User: The target is a YlbF family regulator from a Lachnospiraceae bacterium.

Target sequence: MSSIQKSTEDLIESVKSGAAYRRYRKCEKALKKYPGLSEKLDKLRGDIYRLYDGSNSEELLENTEELQRMYQEMHKIPEVNAYLEAETELILQVRNIYRRLVGEVGIEPPDM

Starting binder: MLAALRKAIRVGLAYLLDYQLRGPGGISRREFKAELRRLREAIERAGRELYARMSPRDRKAYETFLRLAREFEASR

Modelled complex:
């Protein structure tokens, strides 16, 4: 195991022991108690990914207003809102780690 | 040019829907509105020039994006 690989594993464990990760996992478990809710959220996320990459996007484009209505309704559900908020906080923590790493290493961005 | 515009509309819709699902997160509502307005204006300019070449499906997607983006920009 390389020094970098070991340090990476230690960082991962530090993230998993943090408050943001624990809240994310708690919210995830709460969402799973309502299986129809979790599946509906997964479908909506998949629809967004398909719009981004373009695969099977034609039907989604024709039904965009219905998708928007469904997203607004999902956002109002407390368990969904809490889960998405916790996920965002964890993503920001990971992004900040990446930003610190790039800044301290001094990697020159391509064509920026 | 028409293919690039189709992609911009599709990605713009995905971006708008994604932000609405997540709620306020890593980008403020004000900052998001500013980015959305810039994108909408660019798409609208290109669409005006390419509208006659758009299929009915392309026009529906274009007009839907413009409407939804404007509605969000006007919201609080």
């Amino acid at each position: 195991m390389s020094s970098i690989q070991k340090s990476t594993e230690d960082l991962i464990e530090s993230v998993k022991s943090g408050a943001a990760y624990r809240r994310y996992r708690k919210c995830e478990k709460a969402l799973k108690k309502y299986p129809g809710l979790s599946e509906k959220l997964d479908k909506l996320r998949g629809d967004i990914y398909r719009l981004y990459d373009g695969s099977n996007s034609e039907e989604l484009l024709e039904n965009t207003e219905e998708l928007q209505r469904m997203y607004q309704e999902m956002h109002k559900i407390p368990e969904v809102n809490a889960y998405l908020e916790a996920e965002t906080e964890l993503i920001l923590q990971v992004r900040n780690i990446y930003r610190r790493l790039v800044g301290e290493v001094g990697i020159e961005p391509p064509d920026m | 040019m028409l293919a690039a515009l189709r992609k911009a509309i599709r990605v713009g819709l995905a971006y708008l829907l994604d932000y609405q699902l997540r709620g306020p997160g890593g980008i403020s509502r004000r900052e998001f509105k500013a980015e959305l307005r810039r994108l909408r204006e660019a798409i609208e300019r290109a669409g005006r020039e390419l509208y006659a070449r758009m299929s009915p499906r392309d026009r529906k997607a274009y007009e839907t994006f413009l409407r939804l983006a404007r509605e969000f920009e006007a919201s609080r």

Reply: Every structure and binding outcome here is a prediction, with no measured affinity behind it.

User: What do L17K and Q20E do to the binder?

Reply: Predicted affinity falls sharply. In the starting design, Leu17 packs against the target's Leu67, Gln68 and Tyr71, while Gln20 hydrogen-bonds to Gln68 and Gln72. The mutant has no reliable pose. Burying lysine's charge is a plausible cause, but the mutations are not separated.

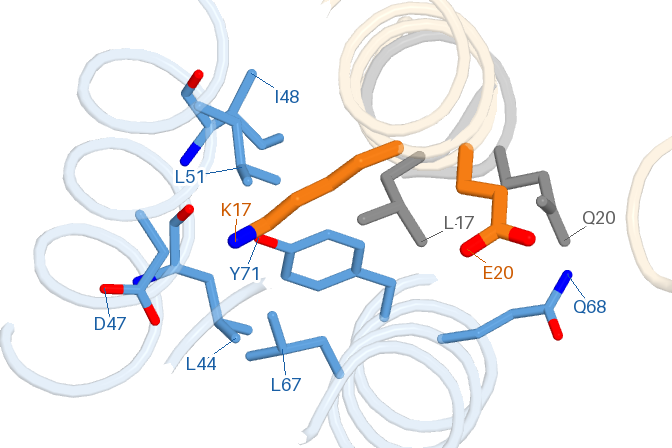
L17K and Q20E overlaid on the earlier pose near Leu67, Gln68 and Tyr71, with old side chains gray, new ones orange and target residues blue. The close-ups each come from a single predicted structure, whose polar contacts are dashed; the discussion ignores those that don't recur across predictions.

User: What about R22Q?

Reply: It is predicted to be tolerated, with no real change. Arg22 forms a salt bridge with the target's Glu87 but sits near the like-charged Arg45. Gln22 gives up both and makes a backbone hydrogen bond to Thr88, so the effects may cancel. The starting binder remains the working design.

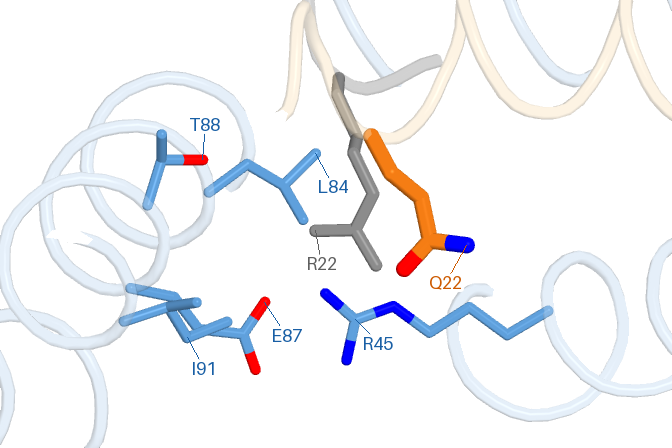
R22Q with the target's Arg45, Glu87 and Thr88.

User: And R22Y?

Reply: This is a predicted loss. The bridge to the target's Glu87 goes, and the binder cannot be placed with confidence. Since glutamine manages without that bridge, the rigid, bulky ring is the likelier problem.

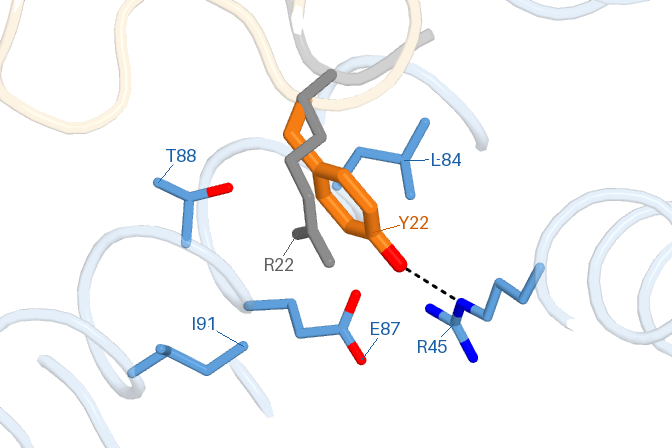
R22Y beside the target's Arg45, Leu84 and Glu87.

User: How do V11I and D18F fare together?

Reply: Predicted affinity falls. Val11 rests on the target's Tyr52 and Asp18 on Ile48, and enlarging both leaves the pose uncertain. Crowding is possible, though either mutation could be responsible.

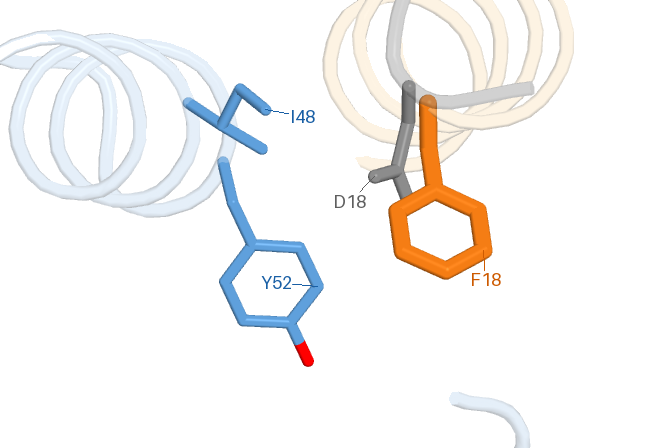
D18F with the target's Ile48 and Tyr52.

User: What happens with L13I?

Reply: It brings a large predicted gain and becomes the working design. Ile13 packs on the target's Thr64, just as leucine does. The new contacts lie elsewhere: the binder's Leu21 reaches Met74, and its Arg22 hydrogen-bonds to Thr88 and the Leu84 backbone. Branching closer to the backbone may subtly reseat the first helix.

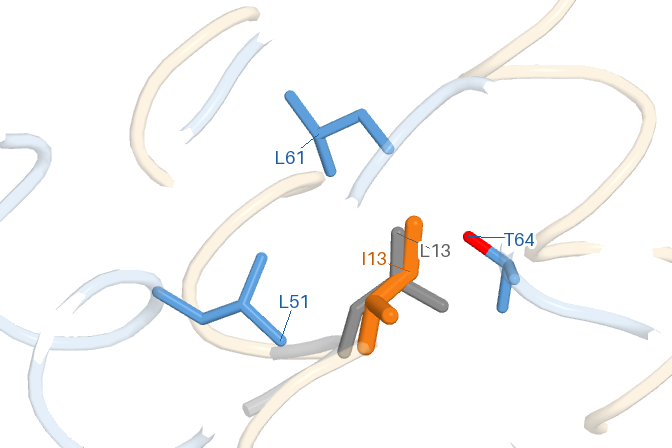
L13I near the target's Leu51, Leu61 and Thr64.

User: Next, Q20L with A61H?

Reply: The pair is predicted to be advantageous and is carried forward. Leu20 packs against the target's Gln68 and Gln72 in place of glutamine's hydrogen bonds. On the third helix, where Ala61 has no lasting contact, His61 meets the target's Leu61 and hydrogen-bonds to Glu62. The binder's Lys60 also gains a salt bridge to Glu62, while its Arg22 releases the Leu84 backbone. Neither mutation can be credited alone.

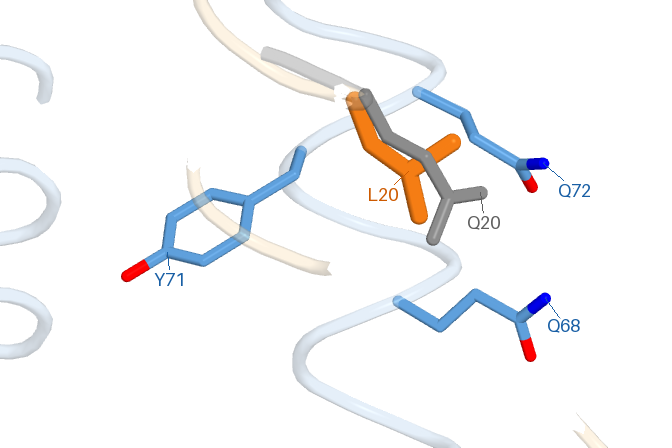
Q20L with the target's Gln68, Tyr71 and Gln72.

User: What about R67L and L68E?

Reply: Predicted affinity drops steeply, with no dependable pose. Arg67 packs and forms a salt bridge with the target's Glu65, whereas Leu68 only grazes Thr64 and Gln68. Removing a positive charge and adding a negative one near Glu65 probably makes for a poor electrostatic match.

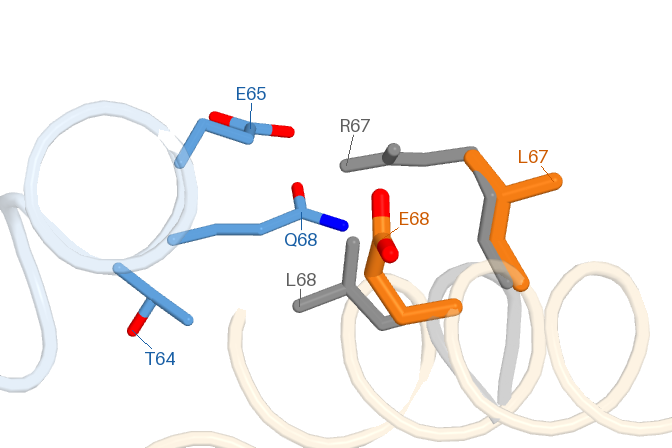
R67L and L68E overlaid on the earlier pose, with the target's Thr64, Glu65 and Gln68.

User: Does K60Y change anything?

Reply: Predicted affinity holds about level, so the working design keeps lysine. Tyr60 trades the salt bridge with the target's Glu62 for a light touch on Leu61 and Glu62, and the binder's Arg67 stops packing on Glu65. Lysine's bridge appears dispensable.

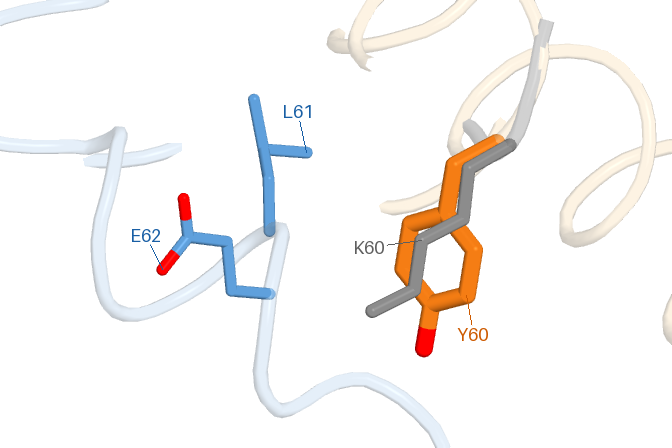
K60Y beside the target's Leu61 and Glu62.

User: And D18P?

Reply: It is predicted to be severely damaging. Asp18 lies against the target's Ile48 and Tyr52, and with proline no convincing complex emerges. Proline lacks the backbone hydrogen that a helix needs, so it probably distorts the first helix.

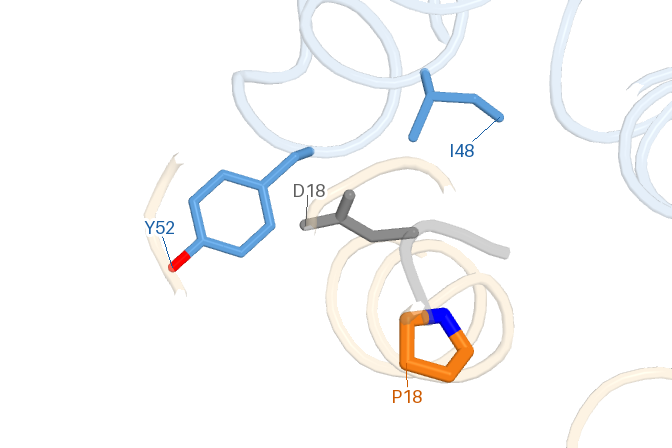
D18P with the target's Ile48 and Tyr52.

User: What does L17D do?

Reply: It causes a large predicted loss and an unreliable pose. Leucine's contacts with the target's Leu67, Gln68 and Tyr71 put it in mostly nonpolar surroundings. A short, charged aspartate would likely fill that space poorly and be costly to strip of water.

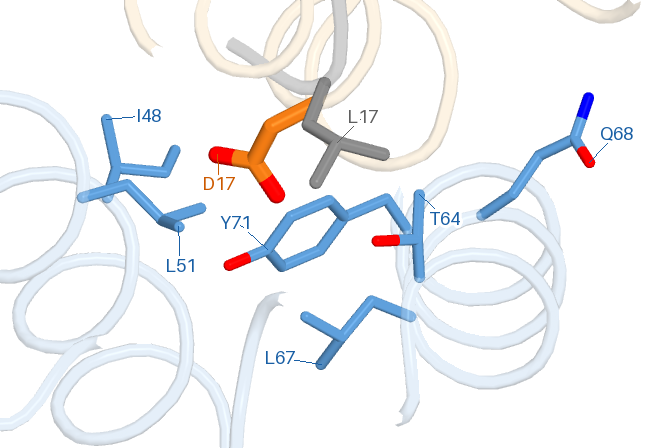
L17D overlaid on the earlier pose, near the target's Leu67, Gln68 and Tyr71.

User: How about R10Y with L17F?

Reply: Predicted affinity falls a long way, and the binder's placement is unclear. Arg10 hydrogen-bonds to the target's backbone at Leu51 and Tyr52 and packs on Leu51, Gly54 and Leu61. Tyrosine may be unable to match that, and phenylalanine may overfill Leu17's site. This design cannot tell the two apart.

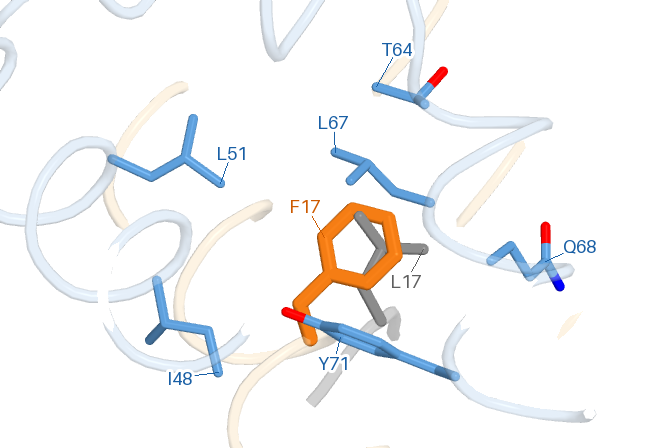
L17F among the target's Ile48, Leu67 and Tyr71.

User: What comes of G25A?

Reply: Predicted affinity rises, and Ala25 joins the working design. Gly25, in a binder loop, only brushes the target's Thr88, while alanine packs against both Glu85 and Thr88. The added methyl group seems to fill a small gap and may also steady the loop.

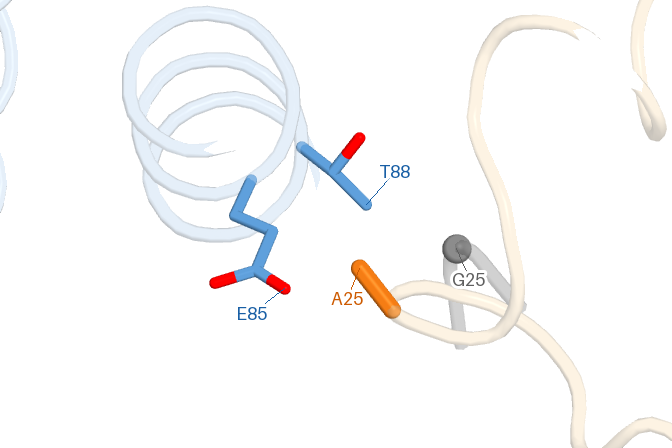
G25A with the target's Glu85 and Thr88.

User: And L20T with L21G?

Reply: Together they give a heavy predicted loss. Gly21 keeps the backbone hydrogen bond to the target's His75 but loses leucine's packing on Leu41, Tyr71, Met74 and Leu84. Thr20 leaves Gln68 and Gln72 for Tyr71 and His75. The binder's Leu17 loses Tyr71, and its Arg22 and Ala25 lose Thr88. New contacts with Ile48 and Tyr52 evidently do not compensate. Emptying the hydrophobic pocket is a likely contributor, though it is not isolated.

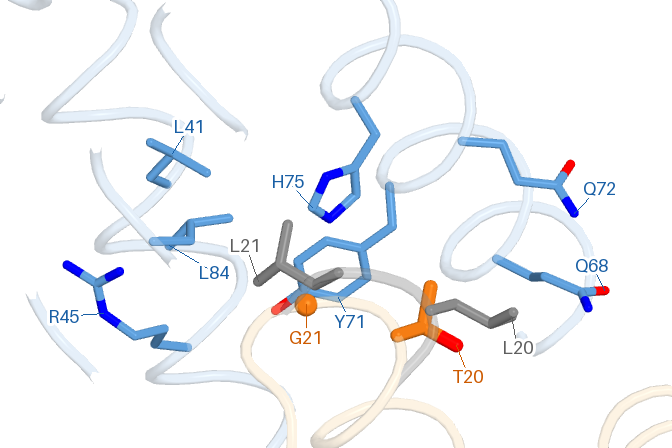
L20T and L21G near the target's Leu41, Tyr71, His75 and Leu84.

User: What about R10Q?

Reply: It is predicted to be damaging. Gln10 keeps the hydrogen bond to the target's Leu51 backbone and the packing on Leu51 and Leu61, but loses Tyr52 and Gly54. It adds a bond to Ser57, and the binder's Lys7 picks up the backbone of Tyr52 and Asp53. Arginine's long, charged side chain apparently suits this helix end better.

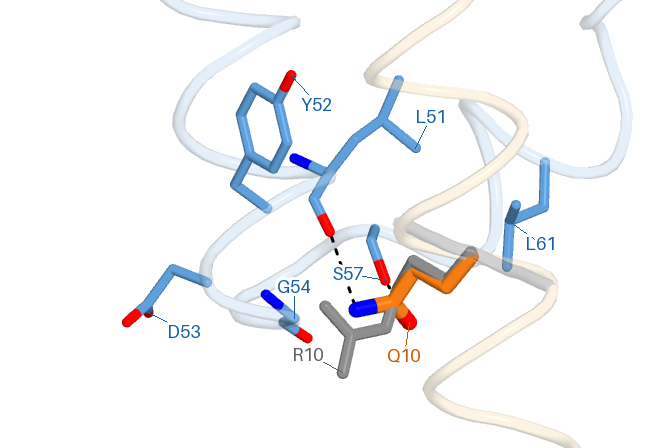
R10Q with the target's Leu51, Tyr52, Gly54 and Ser57.

User: How do L17R and L21V fare?

Reply: The predicted loss is large, with no trustworthy pose. Both leucines pack on the target's Tyr71 and nearby nonpolar residues. Arginine brings charge into that patch, and the shorter valine may fall short of Leu41 and Leu84. Their separate effects are unknown.

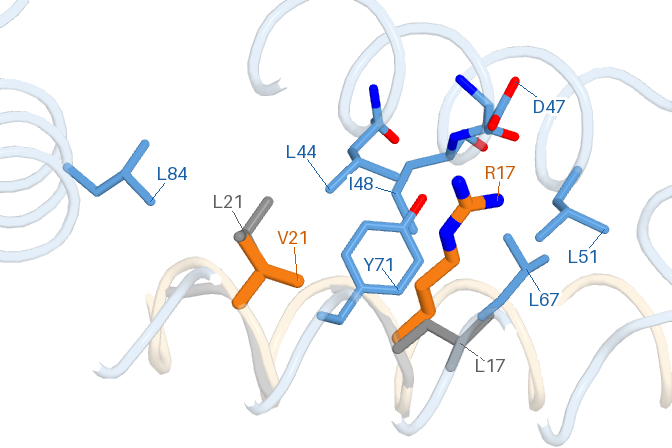
L17R and L21V overlaid on the earlier pose, near the target's Leu67, Tyr71 and Leu84.

User: And E71D?

Reply: It is predicted to be tolerated, with essentially no change, and is not adopted. Neither Glu71 nor Asp71 keeps a steady contact with the target, and the charge stays the same.

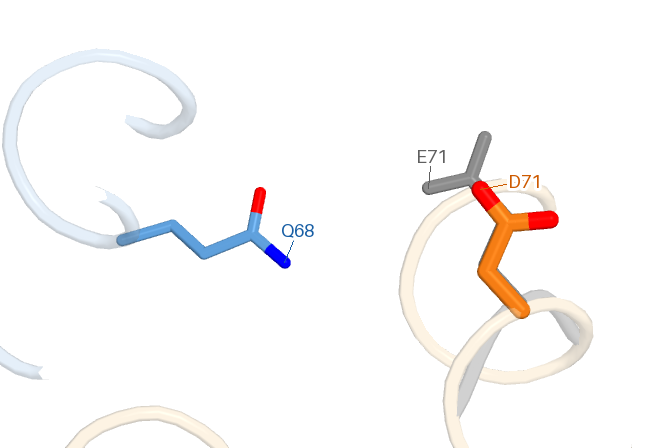
E71D with the target's Gln68.

User: What does R10Y do by itself?

Reply: Predicted affinity plunges, and the pose becomes uncertain. A stiff ring probably cannot reproduce arginine's hydrogen bonds to the target's Leu51 and Tyr52 backbone, which flexible glutamine partly does. This mutation could account for the earlier paired loss, so L17F's own effect stays unknown.

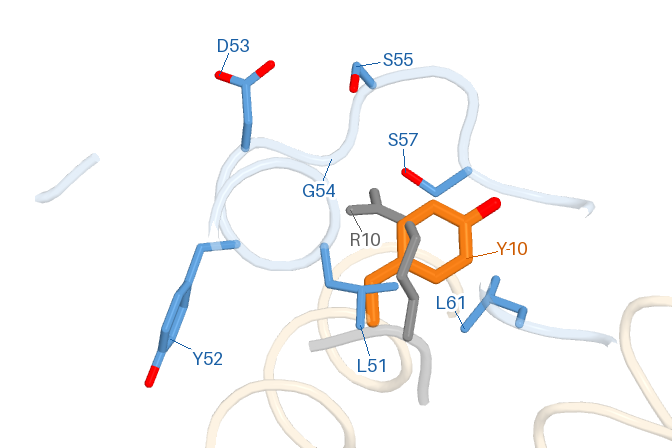
R10Y near the target's Leu51, Tyr52 and Gly54.

User: What about A14E and R57Y?

Reply: They are predicted to be highly damaging, and no clear pose results. Ala14 sits against the target's Leu51 and Tyr52, where glutamate may be too large and polar. Tyrosine cannot replace Arg57's salt bridges to the target's Glu58 and Glu62. Either could matter.

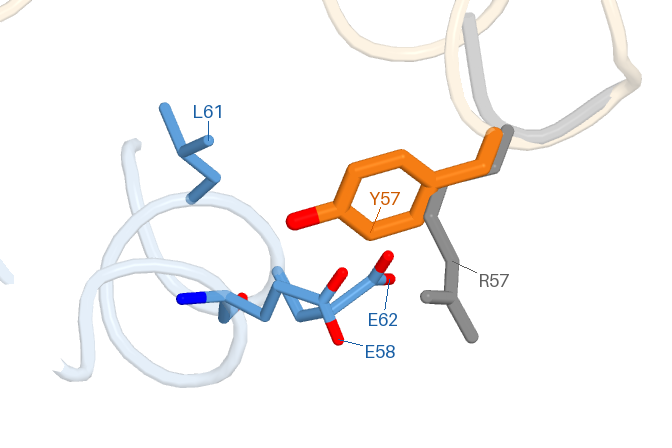
R57Y overlaid on the earlier pose, with the target's Glu58, Leu61 and Glu62.

User: And G23D?

Reply: Predicted affinity falls markedly. Like glycine, Asp23 only skims the target's His75. The binder's Arg22 loses its hydrogen bond to Thr88, while its Asp18 gains one to Tyr52. These shifts hardly explain so large a loss; the loop may need a backbone shape that favors glycine.

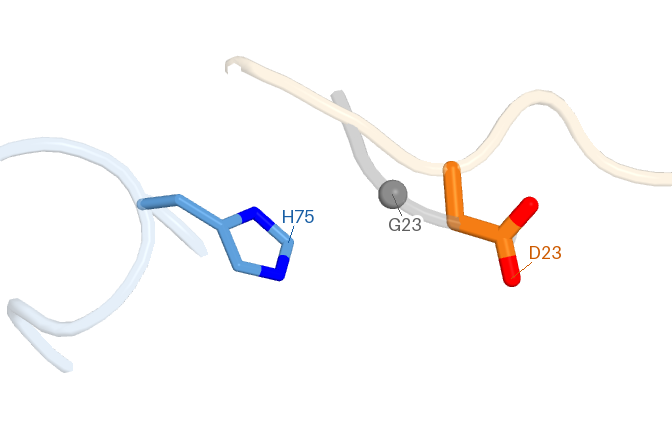
G23D beside the target's His75.

User: Which design is best overall, and what does this target want?

Reply: The best carries L13I, Q20L, G25A and A61H, with a confidently modelled interface and a large predicted gain over the start.

Final binder: MLAALRKAIRVGIAYLLDYLLRGPAGISRREFKAELRRLREAIERAGRELYARMSPRDRKHYETFLRLAREFEASR

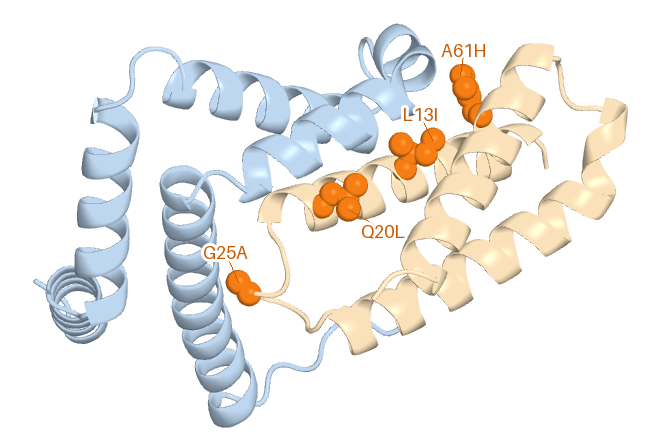
The final complex, with the target pale blue, the binder pale orange and the mutated side chains as orange spheres.

The predictions favor an intact first helix with a nonpolar face: Leu17 against the target's Leu67 and Tyr71, Leu21 among Leu41, Tyr71, Met74 and Leu84, and Ile13 on Thr64. The binder's Arg10 is preferred for bonding to the backbone of the target's Leu51 and Tyr52, with small Ala14 alongside. In the binder's loop, they favor Gly23 and Ala25, the latter against the target's Glu85 and Thr88.

On the third helix, the binder's Arg57 and Arg67 complement the target's Glu58, Glu62 and Glu65, though each is only changed within a pair. Likewise, the binder's Leu20 and His61 are supported only together. There is some freedom at binder positions 60 and 71, and glutamine can serve at 22.

The predictions argue against aspartate at 17 or 23, and probably any charge at 17, along with proline at 18, tyrosine at 10 or 22, and shrinking positions 20 and 21 together.